Scientist: The target is a phosphotyrosine protein phosphatase I domain-containing protein from unclassified Deltaproteobacteria.

Target sequence: MKKVIFLCLGNSCRSQMAEAFAKMYGKGIIEAYSAGARPAGYVHSHTVTVMNEVGVNLGGHTSKPIDRNFLEQMDWVVTMTRESRAVVSSLPSHIHCVHWDVDDPVFVFGKEERVLQAFRLTRDHIKKKVLALIEDIKQRD

Starting minibinder: GPEDMSLDELRAKMREDVEHMAHALRELIELLGSGESSEATRESILYAIAMYYSAFKDYRKYYRALRALERRQ

Co-folded model of the target and the binder:
Amino acid sequence: MKKVIFLCLGNSCRSQMAEAFAKMYGKGIIEAYSAGARPAGYVHSHTVTVMNEVGVNLGGHTSKPIDRNFLEQMDWVVTMTRESRAVVSSLPSHIHCVHWDVDDPVFVFGKEERVLQAFRLTRDHIKKKVLALIEDIKQRD
Amino acid sequence: GPEDMSLDELRAKMREDVEHMAHALRELIELLGSGESSEATRESILYAIAMYYSAFKDYRKYYRALRALERRQ
Repeated sequence: MKKVIFLCLGNSCRSQMAEAFAKMYGKGIIEAYSAGARPAGYVHSHTVTVMNEVGVNLGGHTSKPIDRNFLEQMDWVVTMTRESRAVVSSLPSHIHCVHWDVDDPVFVFGKEERVLQAFRLTRDHIKKKVLALIEDIKQRD
Repeated sequence: GPEDMSLDELRAKMREDVEHMAHALRELIELLGSGESSEATRESILYAIAMYYSAFKDYRKYYRALRALERRQ
């Protein structure tokens, strides 16, 4: 199995969604993890809500900081934040480093339904990215 | 839902939201005091503001449920 870690800023939305989809769709292929460059310290309630809508339970998921030594044990590092750029650029060259340009729905303000819809769009975008990554990993073997 | 929660559960959720707000404010103080003006620093400031606001909205939700529970007594 390939060790894959997903990084975002707070580890409360995007990287949590990615980890969960990688665990679900990459079973037997991916050992999935996540972390944040400036961790929020909790998983966003809207993240939990929209993932529950698609049958994914985030019970036990935590928001946690990036650990350099743990990154060095990964086969793949996927980042969605500029805050991790320096640490990622300093990793050994055998580690596959990928940047995903995925909007953080935390920055969408407004009524509850508008905010939830932003989280759903991010969820669906992340799912597509994870599925494509799984196929890329499979084809490299 | 909040309407199905006990008083103790509601107070625990409200305490968590206050802790989340406090964390966001400490992040803001640190970031604004750093003297850095990078794009990454600006994004981190905006993120902390957004997380503060989200935690505050969550707190209000549980506070309303707590008030509804008290009115039933």

Colleague: All structures and binding outcomes here are computed predictions, not laboratory measurements.

Scientist: What does E27W/S44Y/L46M do to the binder?

Colleague: It is predicted to bind far worse, so the starting design remains the current lead. Originally, E27 on helix 1 forms a salt bridge with target R38, while on helix 2, S44 hydrogen-bonds to target E83 and L46 grazes target F107. The variant has no reliable placement. Bulky aromatics may suit those polar contacts poorly.

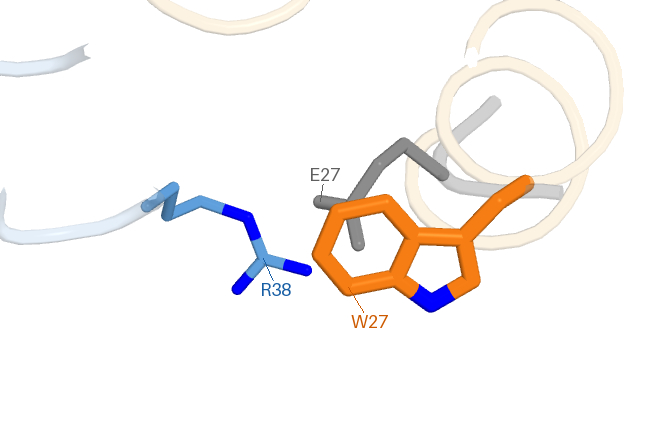
E27W overlaid on the earlier pose near target R38, with the old side chain gray, the new one orange and the target blue. Dashes in these pictures mark polar contacts in a single prediction; the description keeps to bonds found in a majority of the models.

Scientist: And E27D alone?

Colleague: Predicted affinity is higher, making this the current lead. Aspartate keeps the salt bridge to target R38 and also packs against it. Binder E43 gains a salt bridge to target R82, and binder A50 meets target F107. The shorter acid may let the helices settle closer.

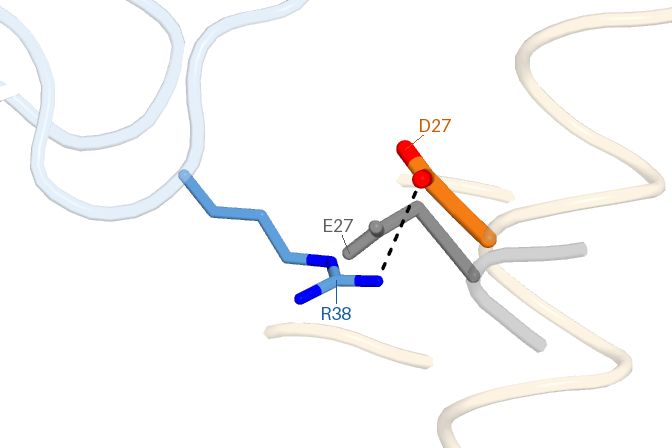
E27D beside target R38.

Scientist: How about H20N/E30K/K57E?

Colleague: That underperforms badly in silico, with no dependable pose. In the current lead, H20 rests against target Y42, E30 pairs with target R38, and K57 hydrogen-bonds to the backbone of target G110. Lysine could repel R38, and glutamate cannot donate that hydrogen bond, though neither effect is isolated.

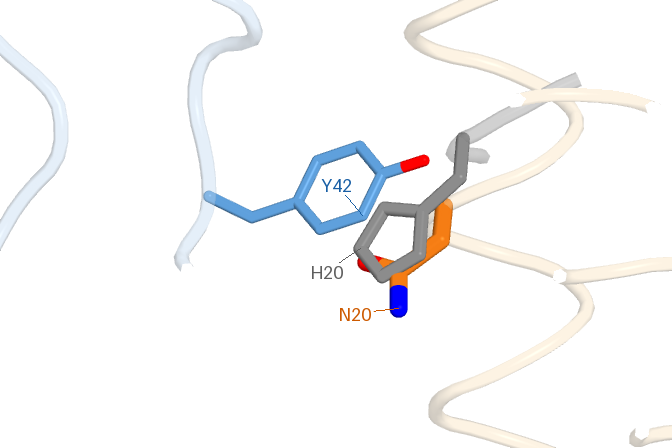
H20N beside target Y42.

Scientist: What happens with A50M/M51Q/S54T, on helix 2?

Colleague: Predicted affinity is much lower. Binder A50 nestles against target V106, F107 and F109, whereas methionine reaches only F109. Binder M51 covers target Y42, H44 and V106, whereas glutamine touches target A40 instead. Threonine contacts target H44 without serine's hydrogen bond. Together, the swaps seem to spoil a close, largely hydrophobic fit.

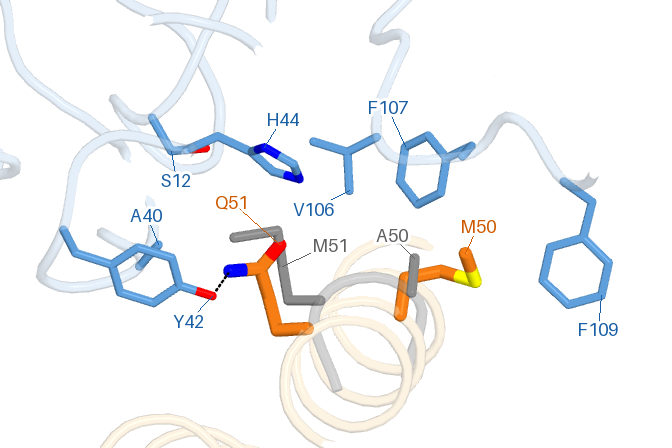
M51Q and A50M with target residues including Y42, H44, V106 and F109.

Scientist: And L31V/A50S/S54R?

Colleague: This design is predicted to bind far worse and cannot be placed with confidence. It shortens the leucine lying against target R38, puts a hydroxyl by the target's hydrophobic V106, F107 and F109, and replaces the serine bonded to target H44 with a long cation. Any of these might disturb the fit.

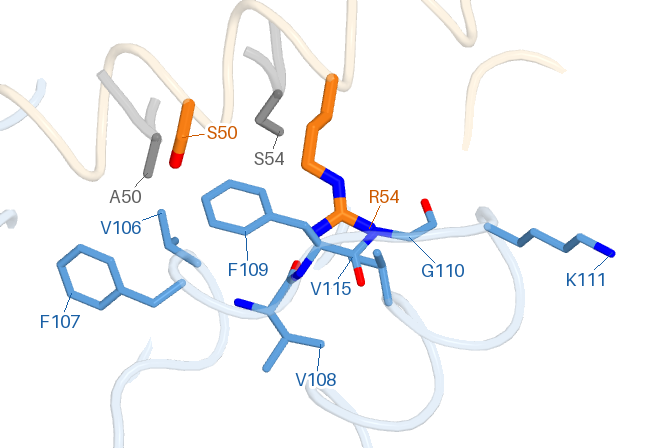
A50S and S54R overlaid on the earlier pose near target V106, F107, F109 and V115.

Scientist: What about E43T/S44D/Y47M/K61N?

Colleague: It underperforms severely in silico, and its pose is uncertain. In the current lead, E43 pairs with target R82, S44 bonds to target E83, and K61 just brushes target E112. Binder Y47 lies against target L9, G10, V106 and F107, a surface that flexible methionine may fill less well than a ring.

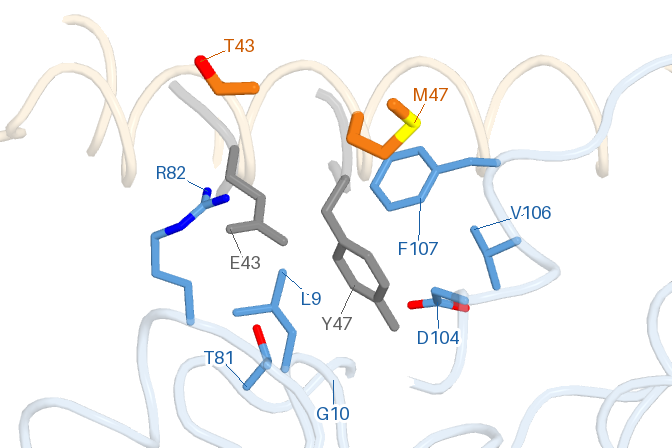
Y47M and E43T overlaid on the earlier pose near target L9, R82, V106 and F107.

Scientist: How does H20V/D27E/E30Y fare?

Colleague: Its predicted affinity is far lower, and no trustworthy pose emerges. It reverses the helpful aspartate swap, removes another acid facing target R38, and takes away the ring lying on target Y42. Poorer charge pairing along helix 1 plausibly contributes.

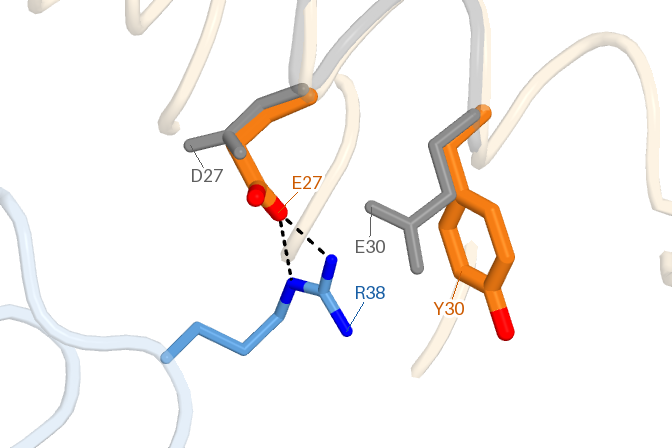
D27E and E30Y beside target R38.

Scientist: And E30Q/A40P/Y47F/S54N?

Colleague: It is predicted to bind worse. Phenylalanine preserves the ring's packing and adds target A40, proline still touches target E83, and asparagine still hydrogen-bonds to target H44. However, neutral Q30 hardly reaches target R38, and binder E39 loses its salt bridge to target R82. Those lost charge pairs may explain the decline.

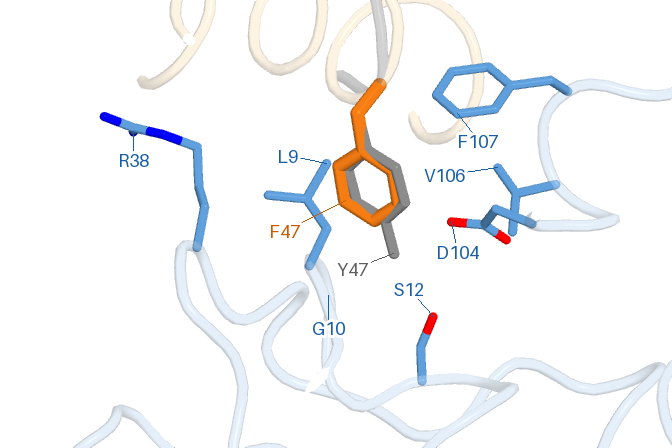
Y47F among target residues including L9, G10, S12, V106 and F107.

Scientist: What does H20R do by itself?

Colleague: Predicted affinity is lower. Arginine lies against target Y42 as histidine does, but binder H23 loses its hydrogen bond to the backbone of target P39, and binder E43 its salt bridge to target R82. Perhaps the longer side chain shifts the binder.

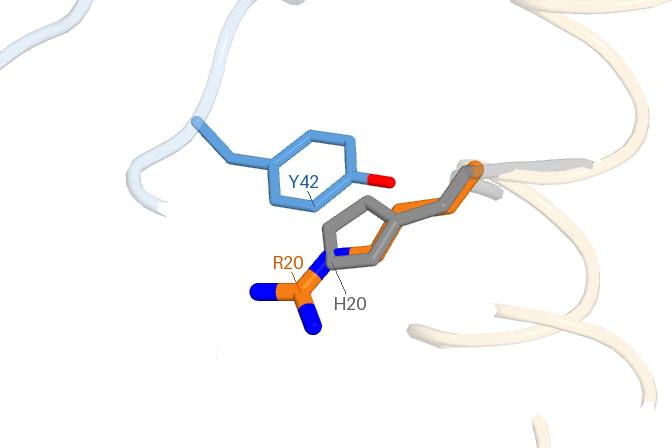
H20R beside target Y42.

Scientist: And M51N by itself?

Colleague: The design is predicted to bind far worse, with no convincing placement. Methionine spans target Y42, H44 and V106, and asparagine is probably too short and polar to replace that packing. Here the loss traces to a single position.

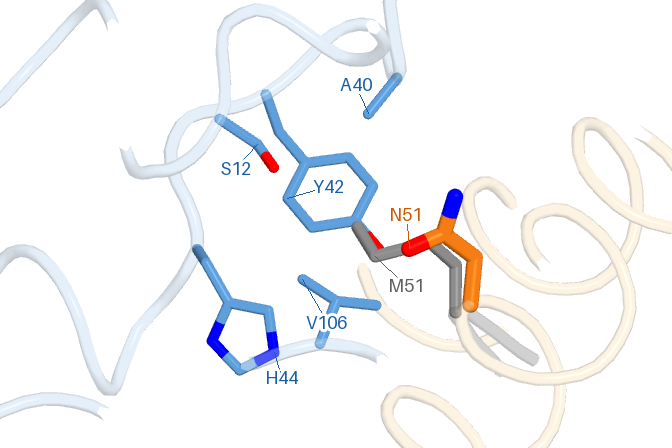
M51N near target S12, A40, Y42, H44 and V106.

Scientist: What comes of H23L/E39W/M51Y/K57W?

Colleague: It underperforms in silico. Binder Y51 hydrogen-bonds to target S12 and touches target A40 and V106, but leaves Y42 and H44. Leucine meets target Y42 while giving up histidine's bonds to the backbone of target P39 and A40. The tryptophans forfeit the salt bridge to target R82 and the bond to target G110. The new contacts apparently fail to compensate.

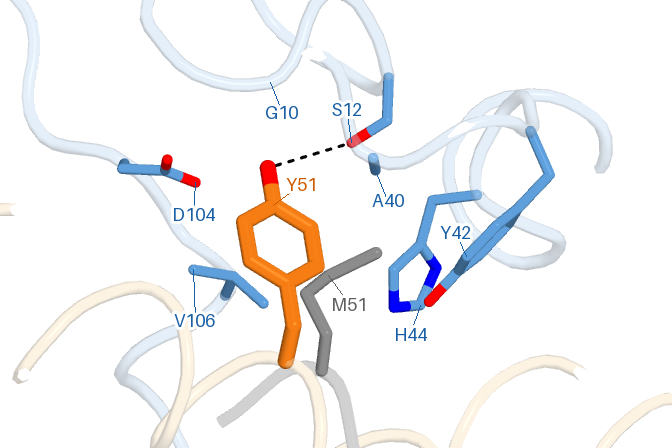
M51Y near target S12, A40, Y42, H44 and V106.

Scientist: How about E36D/A50M/M51H/S54W?

Colleague: Predicted affinity is much lower. Binder H51 hydrogen-bonds to target Y42, and W54 spreads over target H44, H46 and V115 while bonding to the V106 backbone. Yet binder positions 50 and 51 both stop packing against V106, and H23 and K57 lose backbone bonds to target P39 and G110. Loop position 36 has no lasting contact either way. The added bulk may displace the helix.

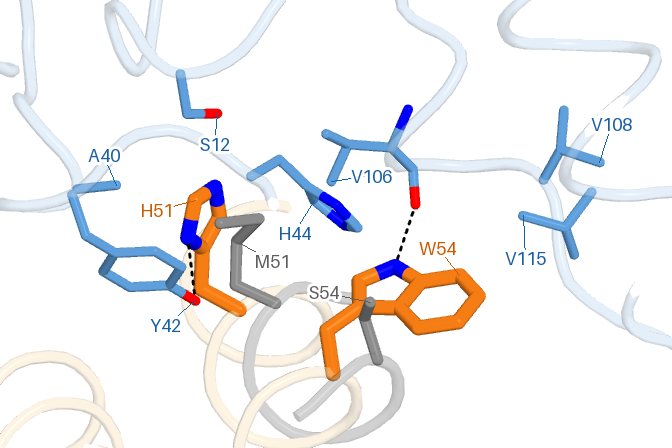
M51H and S54W near target Y42, H44, V106 and V115.

Scientist: And L31V/S54T/K57E?

Colleague: That is predicted to bind worse. Valine retains contact with target R38, but threonine again touches target H44 without a hydrogen bond, and glutamate lets go of target G110. Binder E43 trades its salt bridge with target R82 for contacts with target L9 and T81. The lost polar bonds are plausible causes.

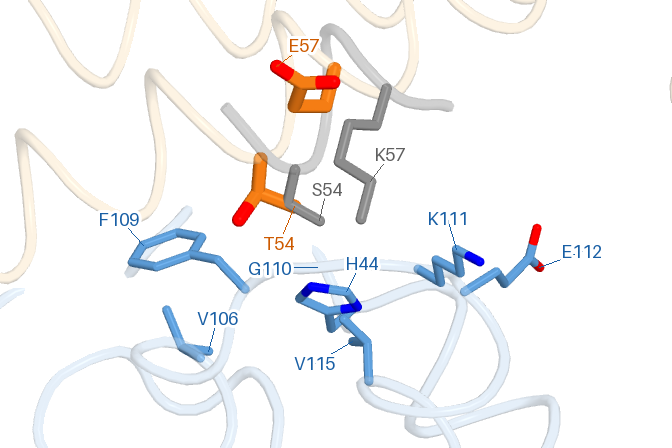
S54T and K57E near target H44, G110 and E112.

Scientist: What about H23K/S44D/D58E?

Colleague: It outperforms the E27D design in silico and becomes the current lead. Binder D44 exchanges serine's bond to target E83 for packing and a salt bridge with target R38, though E83's like charge is close. Lysine keeps only the backbone bond to target P39, E58 skims target S45 and H46, and binder E39 loses its bridge to target R82. Extra pairing with R38 may outweigh the costs, but no swap is isolated.

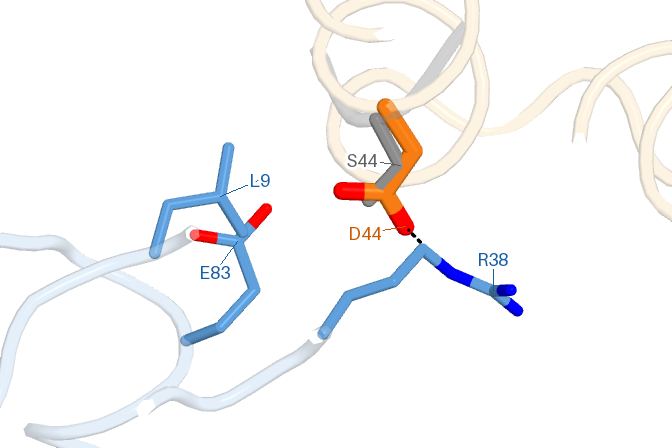
S44D near target L9, R38 and E83.

Scientist: And D17S/S37D/R60L/E70L?

Colleague: Predicted affinity is higher, so these swaps join the current lead. Position 17 is on helix 1, 37 in the loop, and 60 and 70 on helix 2. None steadily touches the target before or after, so contacts don't explain the gain.

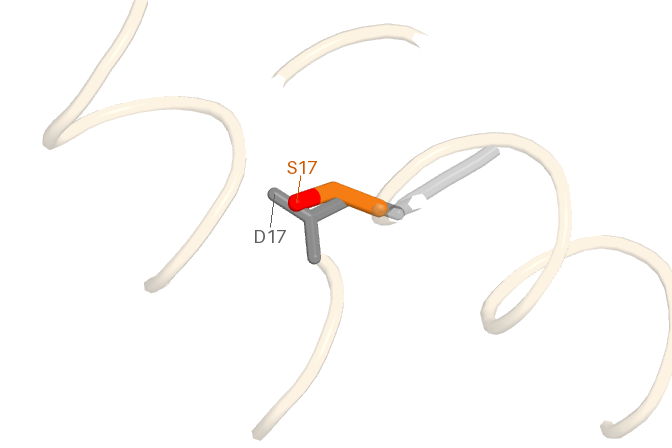
D17S, with no target residue near enough to draw.

Scientist: What does Y47A do?

Colleague: It is predicted to bind far worse. Tyrosine packs against target L9, G10, V106 and F107 and hydrogen-bonds to target S12, while alanine keeps only F107. Binder D44 gains a salt bridge to target R38 in this comparison, but that seemingly cannot offset the space the ring leaves empty.

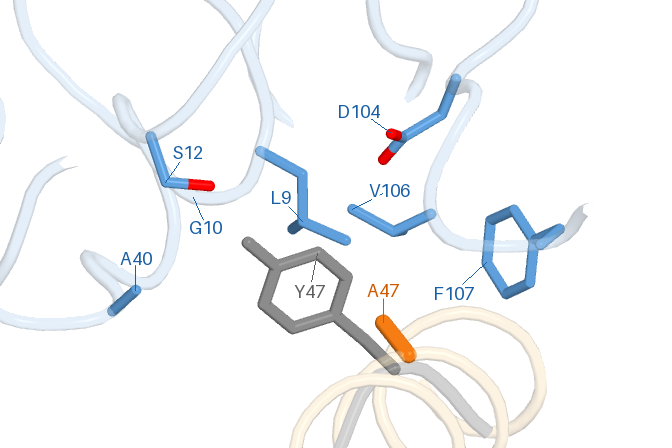
Y47A among target L9, G10, S12, V106 and F107.

Scientist: Which design is best overall?

Colleague: The one combining E27D, H23K/S44D/D58E and D17S/S37D/R60L/E70L. It is predicted to bind far better than the start, with a confidently modelled interface.

Final sequence: GPEDMSLDELRAKMRESVEHMAKALRDLIELLGSGEDSEATREDILYAIAMYYSAFKEYLKYYRALRALLRRQ

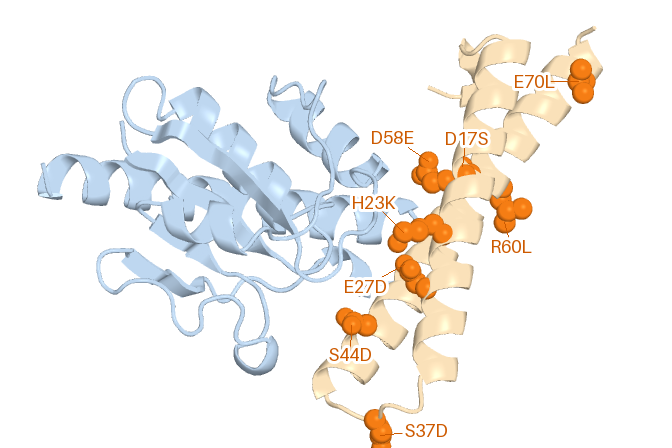
The final complex, with the target pale blue, the binder pale orange and side chains changed from the start as orange spheres.

Scientist: So what does this target want from a binder?

Colleague: The predictions favor a hydrophobic center on helix 2: an aromatic ring at 47, methionine at 51 against target Y42, H44 and V106, and probably a small residue at 50, with Y53 alongside on target F109. Single swaps support Y47 and M51 most directly.

Around that center, they favor acids facing the target's arginines. In the final model, binder D27 and E30 pair with R38, E39 with R82, and E43 and D44 with R85, while D44 still packs against R38. Aspartate is preferred to glutamate at 27, and histidine to arginine at 20. Binder S54 and K57 supply hydrogen bonds to target H44 and G110.

The predictions argue against shrinking 47 or 51. Less certainly, since those swaps come in groups, they also discourage crowding 50 and 54, removing the acids facing target R38, or putting an acid at 57.